Scientist: The target is an N-acetyltransferase from Corynebacterium: MEQTSSPGTNAAQGDSRLEVSRTESSYLLDVEGQRAGFADFLDRGEVRDFNHTVVFPEFRGRGLSAPLIEGALQDTRRAGLKVRPTCSAVARFIEGNPEYQDLVVQEG

The starting binder is a 65-residue minibinder: SMNLTIEELMEFHDWLKKNGLYEEFLGAKDEDEQIEIAKKYVKDEEVAKAYVEQAKKVFAPADND

Modelled complex:
Amino acid sequence: MEQTSSPGTNAAQGDSRLEVSRTESSYLLDVEGQRAGFADFLDRGEVRDFNHTVVFPEFRGRGLSAPLIEGALQDTRRAGLKVRPTCSAVARFIEGNPEYQDLVVQEG
Amino acid sequence: SMNLTIEELMEFHDWLKKNGLYEEFLGAKDEDEQIEIAKKYVKDEEVAKAYVEQAKKVFAPADND
Repeated sequence: MEQTSSPGTNAAQGDSRLEVSRTESSYLLDVEGQRAGFADFLDRGEVRDFNHTVVFPEFRGRGLSAPLIEGALQDTRRAGLKVRPTCSAVARFIEGNPEYQDLVVQEG
Repeated sequence: SMNLTIEELMEFHDWLKKNGLYEEFLGAKDEDEQIEIAKKYVKDEEVAKAYVEQAKKVFAPADND
């Protein structure tokens, strides 16, 4: 199969493996099997309210909130739920990634 | 001086949510109130202080990076 390459593609290679999973109340980010952060949520009917997003200190400065939040939003879409972006990190992510704007619950 | 693991802090986080204490913990007026809440989880005051101190640093909102 044909490979495509981009100029300057030497992004984080090697040991970085990112996984986003979900519990009853949080999305969890693991990097190489080590817990790196979470995004808390509270479900009310068909709305998932994202109210607290954390990247642990050892993992800050790497842009890891983005894959965490994107994974959470993609899973929320697959679940057929709407989003209330109470947490400012999620709100800012959606502002910078308008393809997720259709998930945002109106009025609130 | 106590070094809590991420798993221990996450257990505390989950406990706060399950017991309806998470909003109270985040909105506490001072550290002493947070320590009193943490003492409901662990009895030892020095351990409770460690949970509060480390939770503050570790669970800072991502947009404050």

Where does it sit?

Colleague: Across the target strands carrying F38, D40 and H52 through V55, and against the neighboring F56, P57 and R60. All structures and outcomes here are computed predictions about the interface, not measurements. Each variant is compared with the baseline, the best design so far. Mutations are always in the binder, and the residues they touch are the target's.

Scientist: Binder V52, in helix 4, has no steady target contact. How's binding affected by V52A?

Colleague: Positively, in the prediction, so V52A enters the baseline. Alanine makes no steady contact either, but binder Y22 now packs against D40 and binder E23 hydrogen-bonds to N51. The effect is presumably indirect.

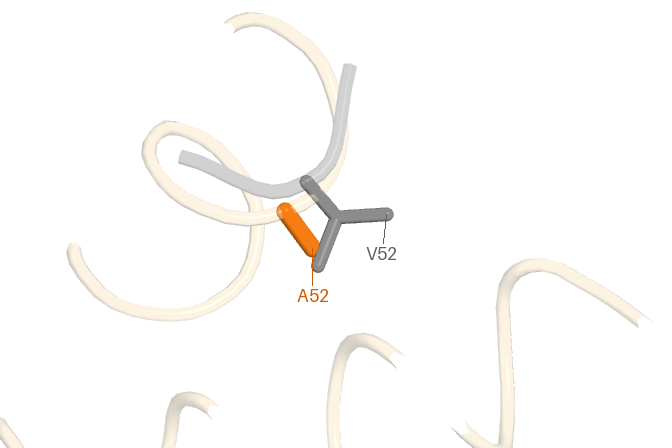
V52A, with no target residue near enough to draw; close-ups show old side chains gray, new ones orange and target residues blue. Throughout, dashed lines are the polar contacts of just the one model drawn; only those that persist from model to model count as bonds in the text.

Scientist: Binder I6 rests on R35 and F56, M10 on F38 and F56, and L26 on H52, while K57's backbone bonds to R60. Rate I6H, M10G, L26A and K57P together for affinity.

Colleague: Strongly negative, most likely. The prediction no longer places the binder reliably. Stripping away hydrophobic side chains is a plausible cause, though no single mutation can be blamed.

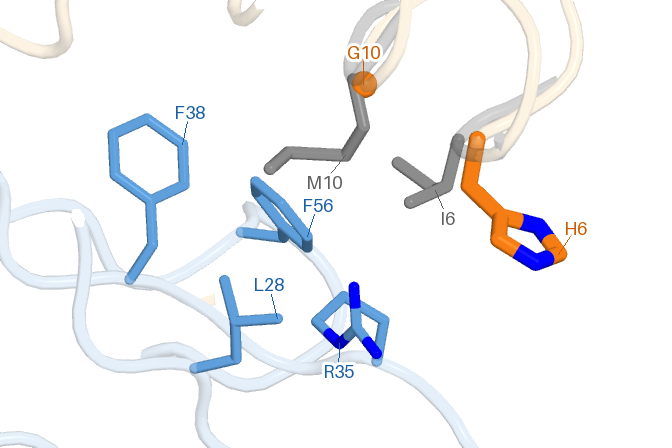
I6H and M10G overlaid on the baseline pose, with target L28, R35, F38 and F56.

Scientist: Binder K17 hydrogen-bonds to S25 and S26 and forms a salt bridge with D40. E23 bonds to N51, L26 touches H52, and E7 has no steady partner. Does combining E7R, K17M, E23Q and L26Y weaken the interaction?

Colleague: Yes, it's predicted to weaken. M17 lies against S25 and D40 without lysine's polar bonds, Q23 loses N51, Y26 keeps H52, and R7 finds no partner. The lost polar bonds may outweigh a new one from binder Y22 to H52.

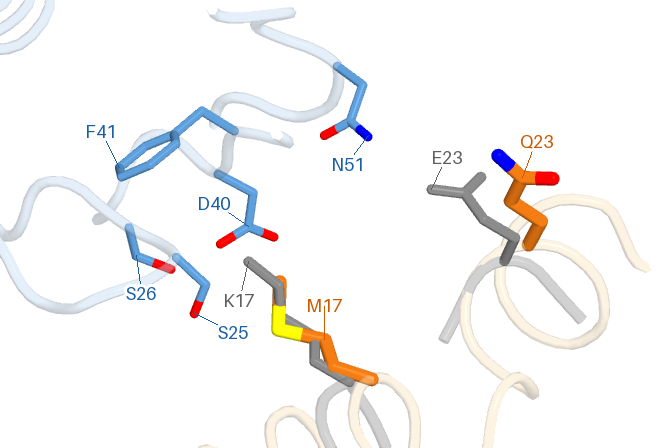
K17M and E23Q, with target S25, S26, D40 and N51.

Scientist: What about K17W alone, replacing that lysine beside S25, S26 and D40?

Colleague: Predicted binding falls sharply. Tryptophan packs against S25 and L42, but the hydrogen bonds and salt bridge are gone. This polar patch appears to favor a flexible, positively charged donor over bulk.

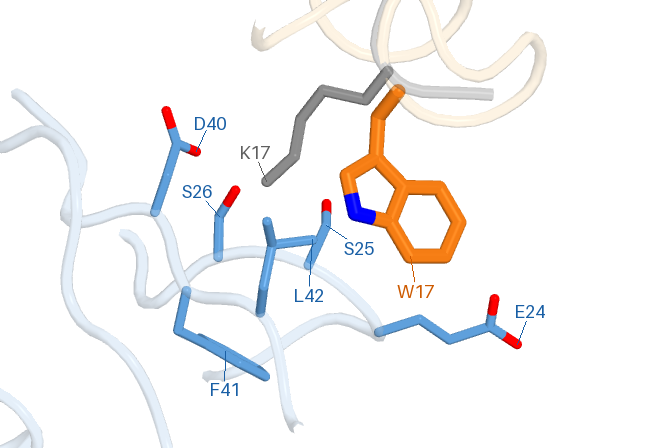
K17W, with target S25, S26, D40 and L42.

Scientist: Binder Y22 leans on D40 and hydrogen-bonds to it. Rate Y22E for affinity.

Colleague: Negative, most likely. Glutamate bonds to H52 but brings its negative charge close to D40, and repulsion probably contributes. Binder E23 also loses its bond to N51.

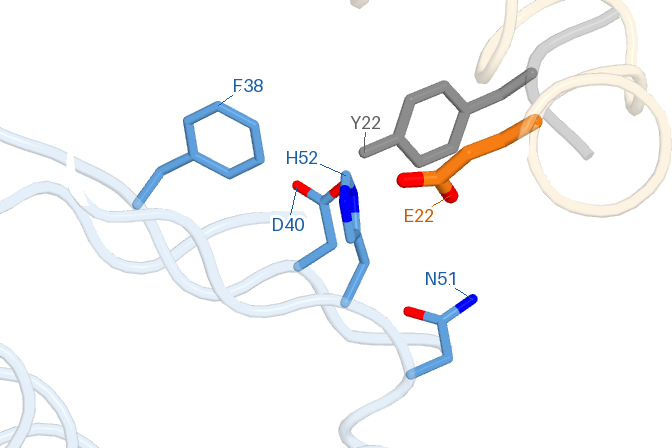
Y22E, with target D40, N51 and H52.

Scientist: At the binder's tail, D65 touches G63 and hydrogen-bonds to the backbone of L64. Does D65L weaken the interaction?

Colleague: Yes, the modelled interaction weakens. Leucine settles against V55 and R60, but its side chain can't hydrogen-bond, and binder I6 loses R35. The new packing apparently doesn't compensate.

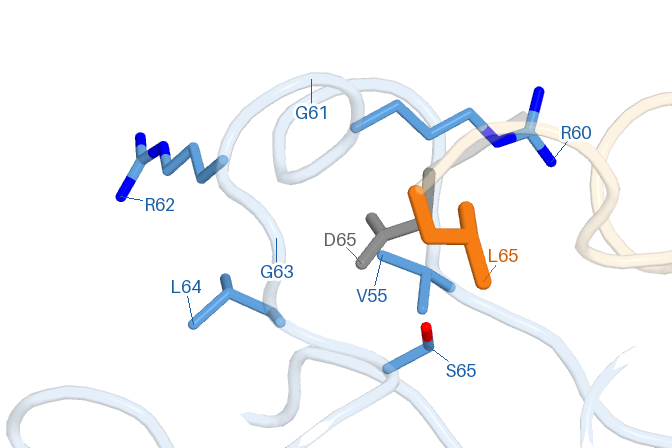
D65L, with target V55, R60, G63 and L64.

Scientist: Binder H13 packs against F38 and bonds to D40, while D14 has no steady contact. F59 touches F38 and V54, its backbone bonding to H52. A62 lies along T53 through V55, pairing backbones with T53. How's binding affected by H13E, D14N, F59Y and A62F?

Colleague: Very negatively, by prediction, with no dependable pose. Glutamate could repel D40, and phenylalanine could crowd the backbone pairing, but these effects aren't separated.

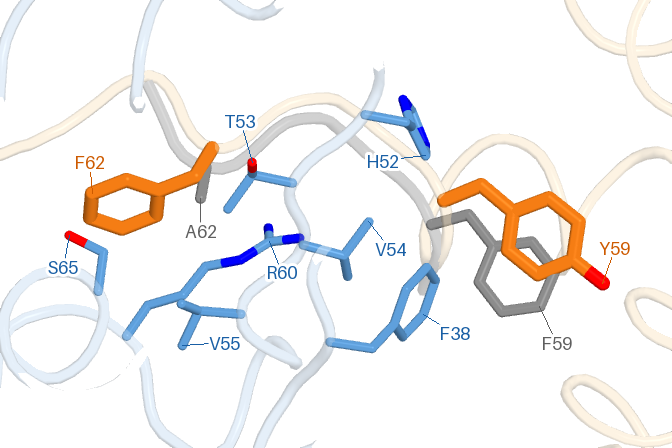
A62F and F59Y, with target F38, H52, T53, V54 and V55.

Scientist: Rate H13I, D14R, K57W and F59V. These replace both of those rings on F38, the unpartnered D14, and the lysine whose backbone bonds to R60.

Colleague: Strongly negative, most likely, and the binder's placement becomes uncertain. Isoleucine can't reproduce histidine's bond to D40, and valine is much smaller than phenylalanine. Either might matter.

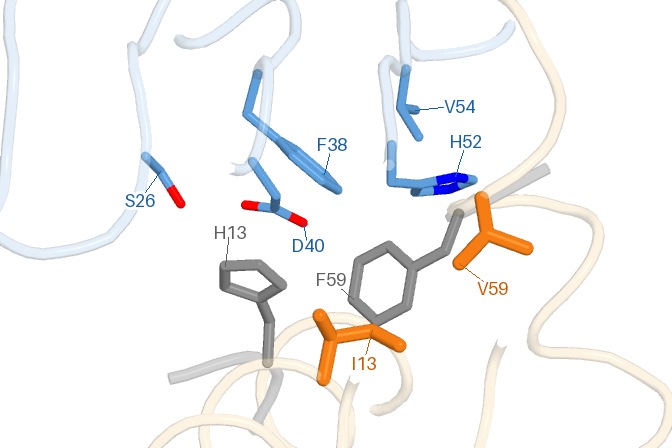
F59V and H13I, with target F38, D40, H52 and V54.

Scientist: Does F59Q alone weaken the interaction, replacing the ring against F38 and V54?

Colleague: Yes, greatly, in the prediction. That one change leaves no credible docking arrangement. A flexible polar amide is probably a poor substitute for a flat ring on this hydrophobic surface.

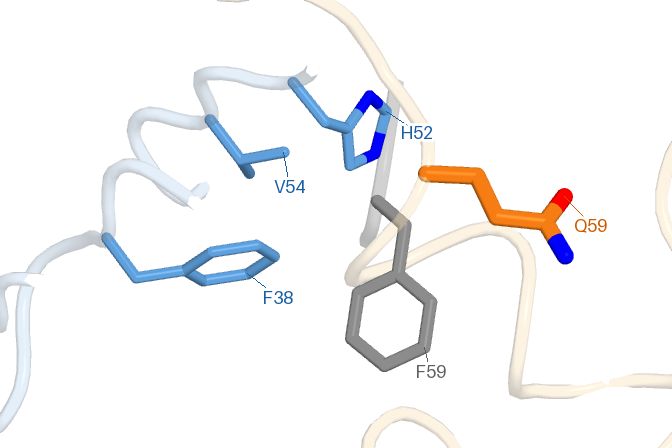
F59Q, with target F38, H52 and V54.

Scientist: Binder D63 bonds to S88 and forms a salt bridge with R92. D65 contacts G63 and L64, K57's backbone bonds to R60, and E7 has no steady partner. How's binding affected by E7D, K57P, D63E and D65S?

Colleague: Negatively, as computed. The binder's E63 only grazes R92, its S65 pairs backbones with G63, its P57 keeps the R60 bond, and D7 stays unpartnered. Binder E23 loses N51. Looser anchoring of the tail is one possible explanation.

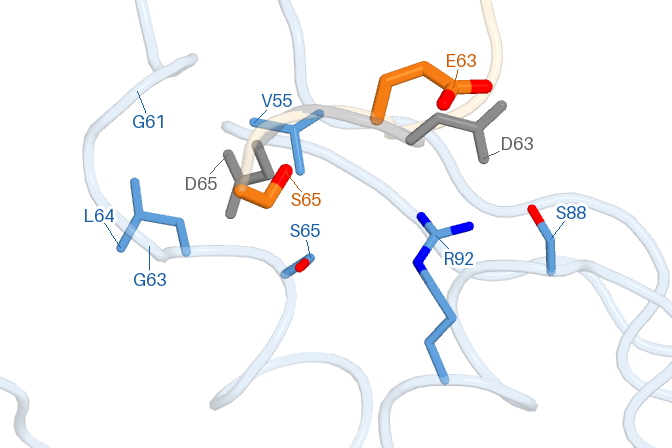
D65S and D63E, with target G63, L64, S88 and R92.

Scientist: Binder M10 lies against F38 and F56. Rate M10T for affinity.

Colleague: Strongly negative, most likely. No trustworthy pose emerges. Threonine is short, branched and partly polar, so it probably can't cover both rings as methionine does.

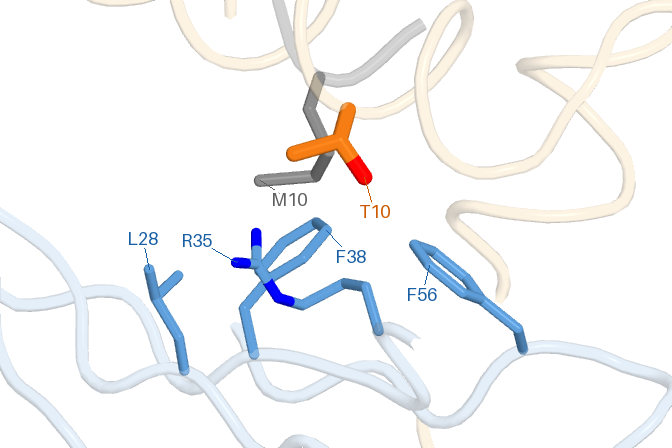
M10T, with target F38 and F56.

Scientist: Binder H13 and Y22 both bond to D40, A60 brushes T53, V54 and R60, and D65 contacts G63 and L64. Does combining H13Y, Y22R, A60Y and D65V weaken the interaction?

Colleague: Yes, severely, according to the prediction, which can't settle on a pose. Arginine might seem suited to D40, but its own effect is hidden among the others, and there are no reliable contacts to explain the drop.

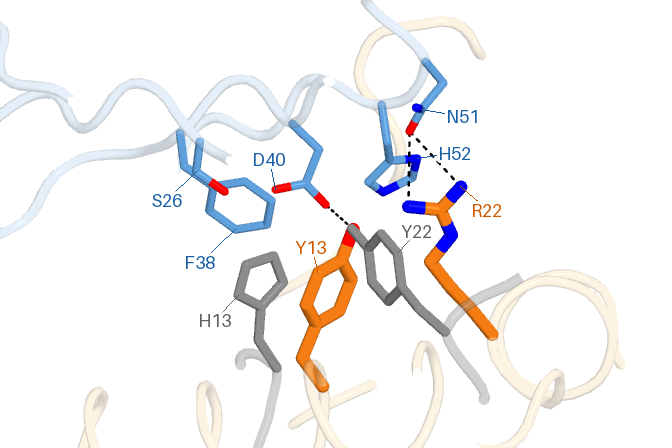
H13Y and Y22R, with target F38, D40 and H52.

Scientist: Back to binder F59, against F38 and V54. How's binding affected by F59W?

Colleague: It isn't, really, in the prediction, so the baseline stands. Tryptophan loses V54 but keeps F38 and the backbone bond to H52. Elsewhere, binder K17 packs against S25 and Y22 bonds to H52. Given the glutamine result, a large aromatic face seems to be what counts.

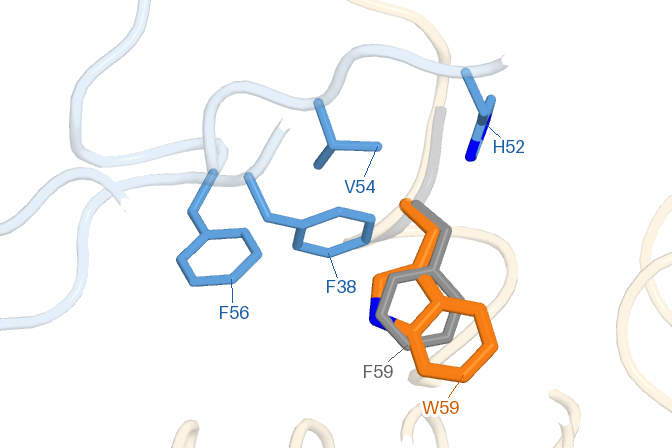
F59W, with target F38, H52 and V54.

Scientist: Binder D14 has no steady target contact. Rate D14T for affinity.

Colleague: Null, most likely, and it isn't kept. Threonine finds no steady partner either. Binder E23 loses its bond to N51, which suggests that bond matters little.

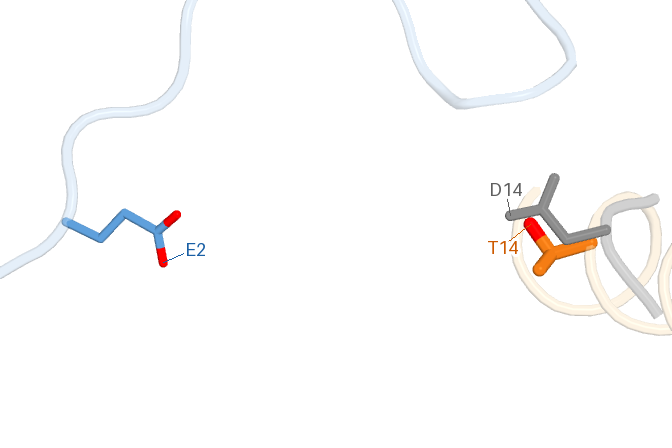
D14T, with target E2.

Scientist: Binder V58 packs against F56 and P57, and its backbone bonds to R60. Does V58N weaken the interaction?

Colleague: No, the predicted interaction tightens greatly, and V58N joins the baseline. Asparagine keeps the packing, though the R60 bond drops out, as does binder E23's bond to N51. Binder M10 gains R35, and K57 gains the target's P57. The contacts don't fully explain the gain; asparagine may suit the end of helix 4 better than branched valine.

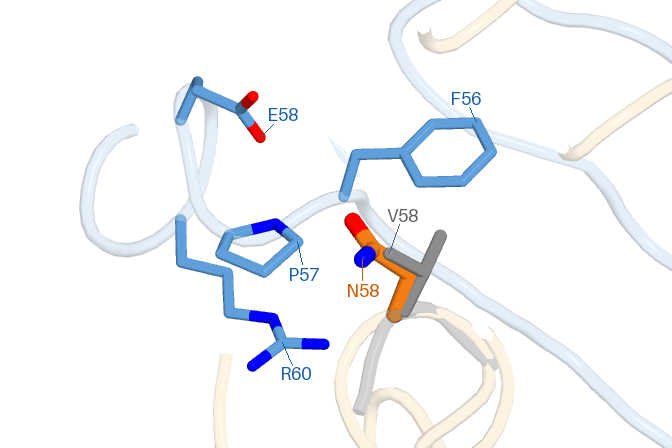
V58N, with target F56, P57 and R60.

Scientist: Binder M10 now touches R35, F38 and F56. How's binding affected by M10E?

Colleague: Very negatively, as modelled. Glutamate forms a salt bridge with R35 but abandons both rings. Binder N58 also loses P57, and binder F59 loses F56. A charge pair seems unable to replace hydrophobic packing here.

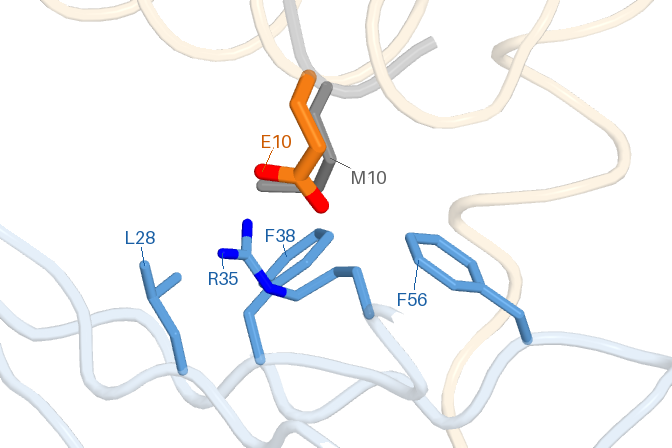
M10E, with target R35, F38 and F56.

Scientist: Rate M10W, K57L, A60Q and D65L. Besides M10's hold on R35, F38 and F56, binder K57 contacts P57 and R60, A60 skims T53, V54 and R60, and D65 bonds to the backbones of L64 and S65.

Colleague: Strongly negative, most likely. W10 touches L28 and F38 but loses R35 and F56, and binder F59 loses F56 too. L57 keeps only the R60 bond, Q60 stays peripheral, and L65 trades its bonds for packing on R60. Uncovering F56 may contribute, though D65L was already unfavorable alone.

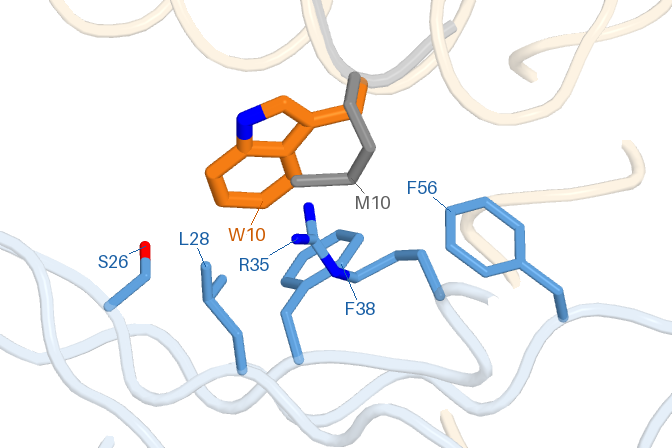
M10W, with target L28, R35, F38 and F56.

Scientist: Binder Y22 packs against and bonds to D40, K57 contacts P57 and R60, and T5 and E36 have no steady partners. Does combining T5S, Y22F, E36A and K57E weaken the interaction?

Colleague: No, it's predicted to tighten, and all four enter the baseline. F22 leaves D40 for F38 and H52, E57 keeps the backbone bond to R60, and S5 and A36 stay unpartnered. Binder H13 and K17 gain packing on D40, and N58's backbone bonds to R60. Added aromatic packing may help, but no mutation is isolated.

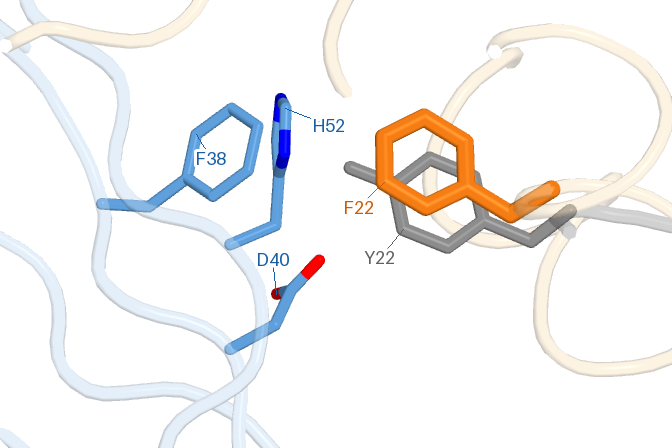
Y22F, with target F38, D40 and H52.

Scientist: Binder M10 covers R35, F38 and F56, F22 touches F38 and H52, F59 touches F38 and F56 and bonds to H52, and A60 skims H52 through V54 and R60. How's binding affected by M10G, F22L, F59L and A60E?

Colleague: Very negatively, in the prediction, leaving the pose unresolved. Shrinking so many side chains around F38 at once probably hollows out the interface.

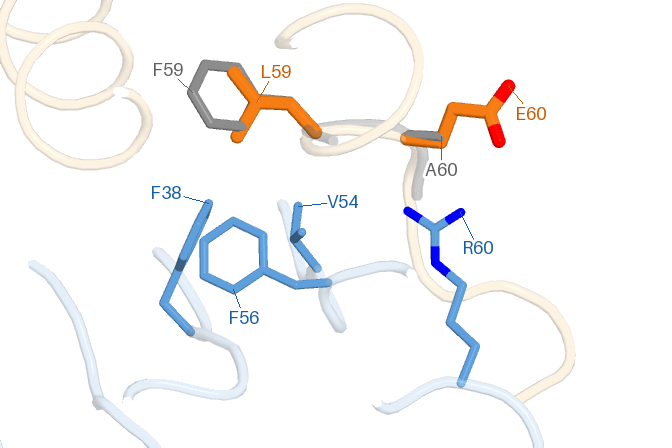
F59L and A60E, with target F38, V54, F56 and R60.

Scientist: Which design comes out best overall?

Colleague: The one carrying T5S, Y22F, E36A, V52A, K57E and V58N. Its interface is confidently modelled, and its predicted binding is far better than the start's: SMNLSIEELMEFHDWLKKNGLFEEFLGAKDEDEQIAIAKKYVKDEEVAKAYAEQAKENFAPADND

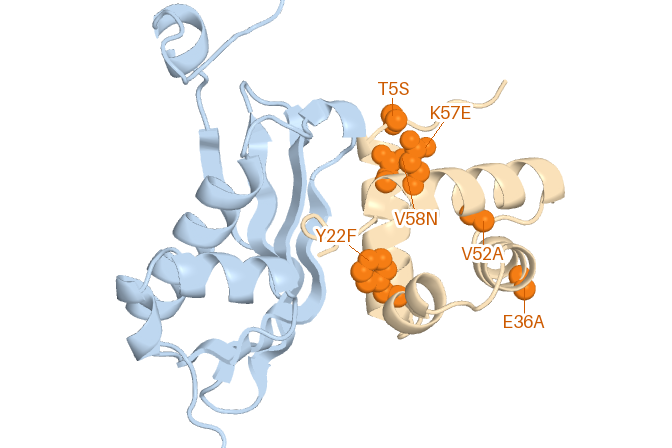
The final complex, with the target pale blue, the binder pale orange and side chains that differ from the start as orange spheres.

Scientist: So what does this target want from a binder?

Colleague: The predictions favor hydrophobic cover over the target's F38 and F56. On the binder, that means flexible methionine at 10 and a large aromatic at 59, supported by I6 and by F22, which also reaches target H52. Beside that patch, they favor lysine at 17 for the target's S25, S26 and D40. The best design also keeps H13 bonded to D40, though histidine is never changed alone.

Further along, they favor asparagine at binder position 58, against the target's F56 and P57. In the tail, the best design retains small A62 for backbone pairing with T53, D63 opposite R92, and aspartate at 65.

The predictions argue against short or charged residues at binder position 10, a polar replacement for the ring at 59, tryptophan at 17, leucine at 65, and a negative charge at 22, next to the target's D40.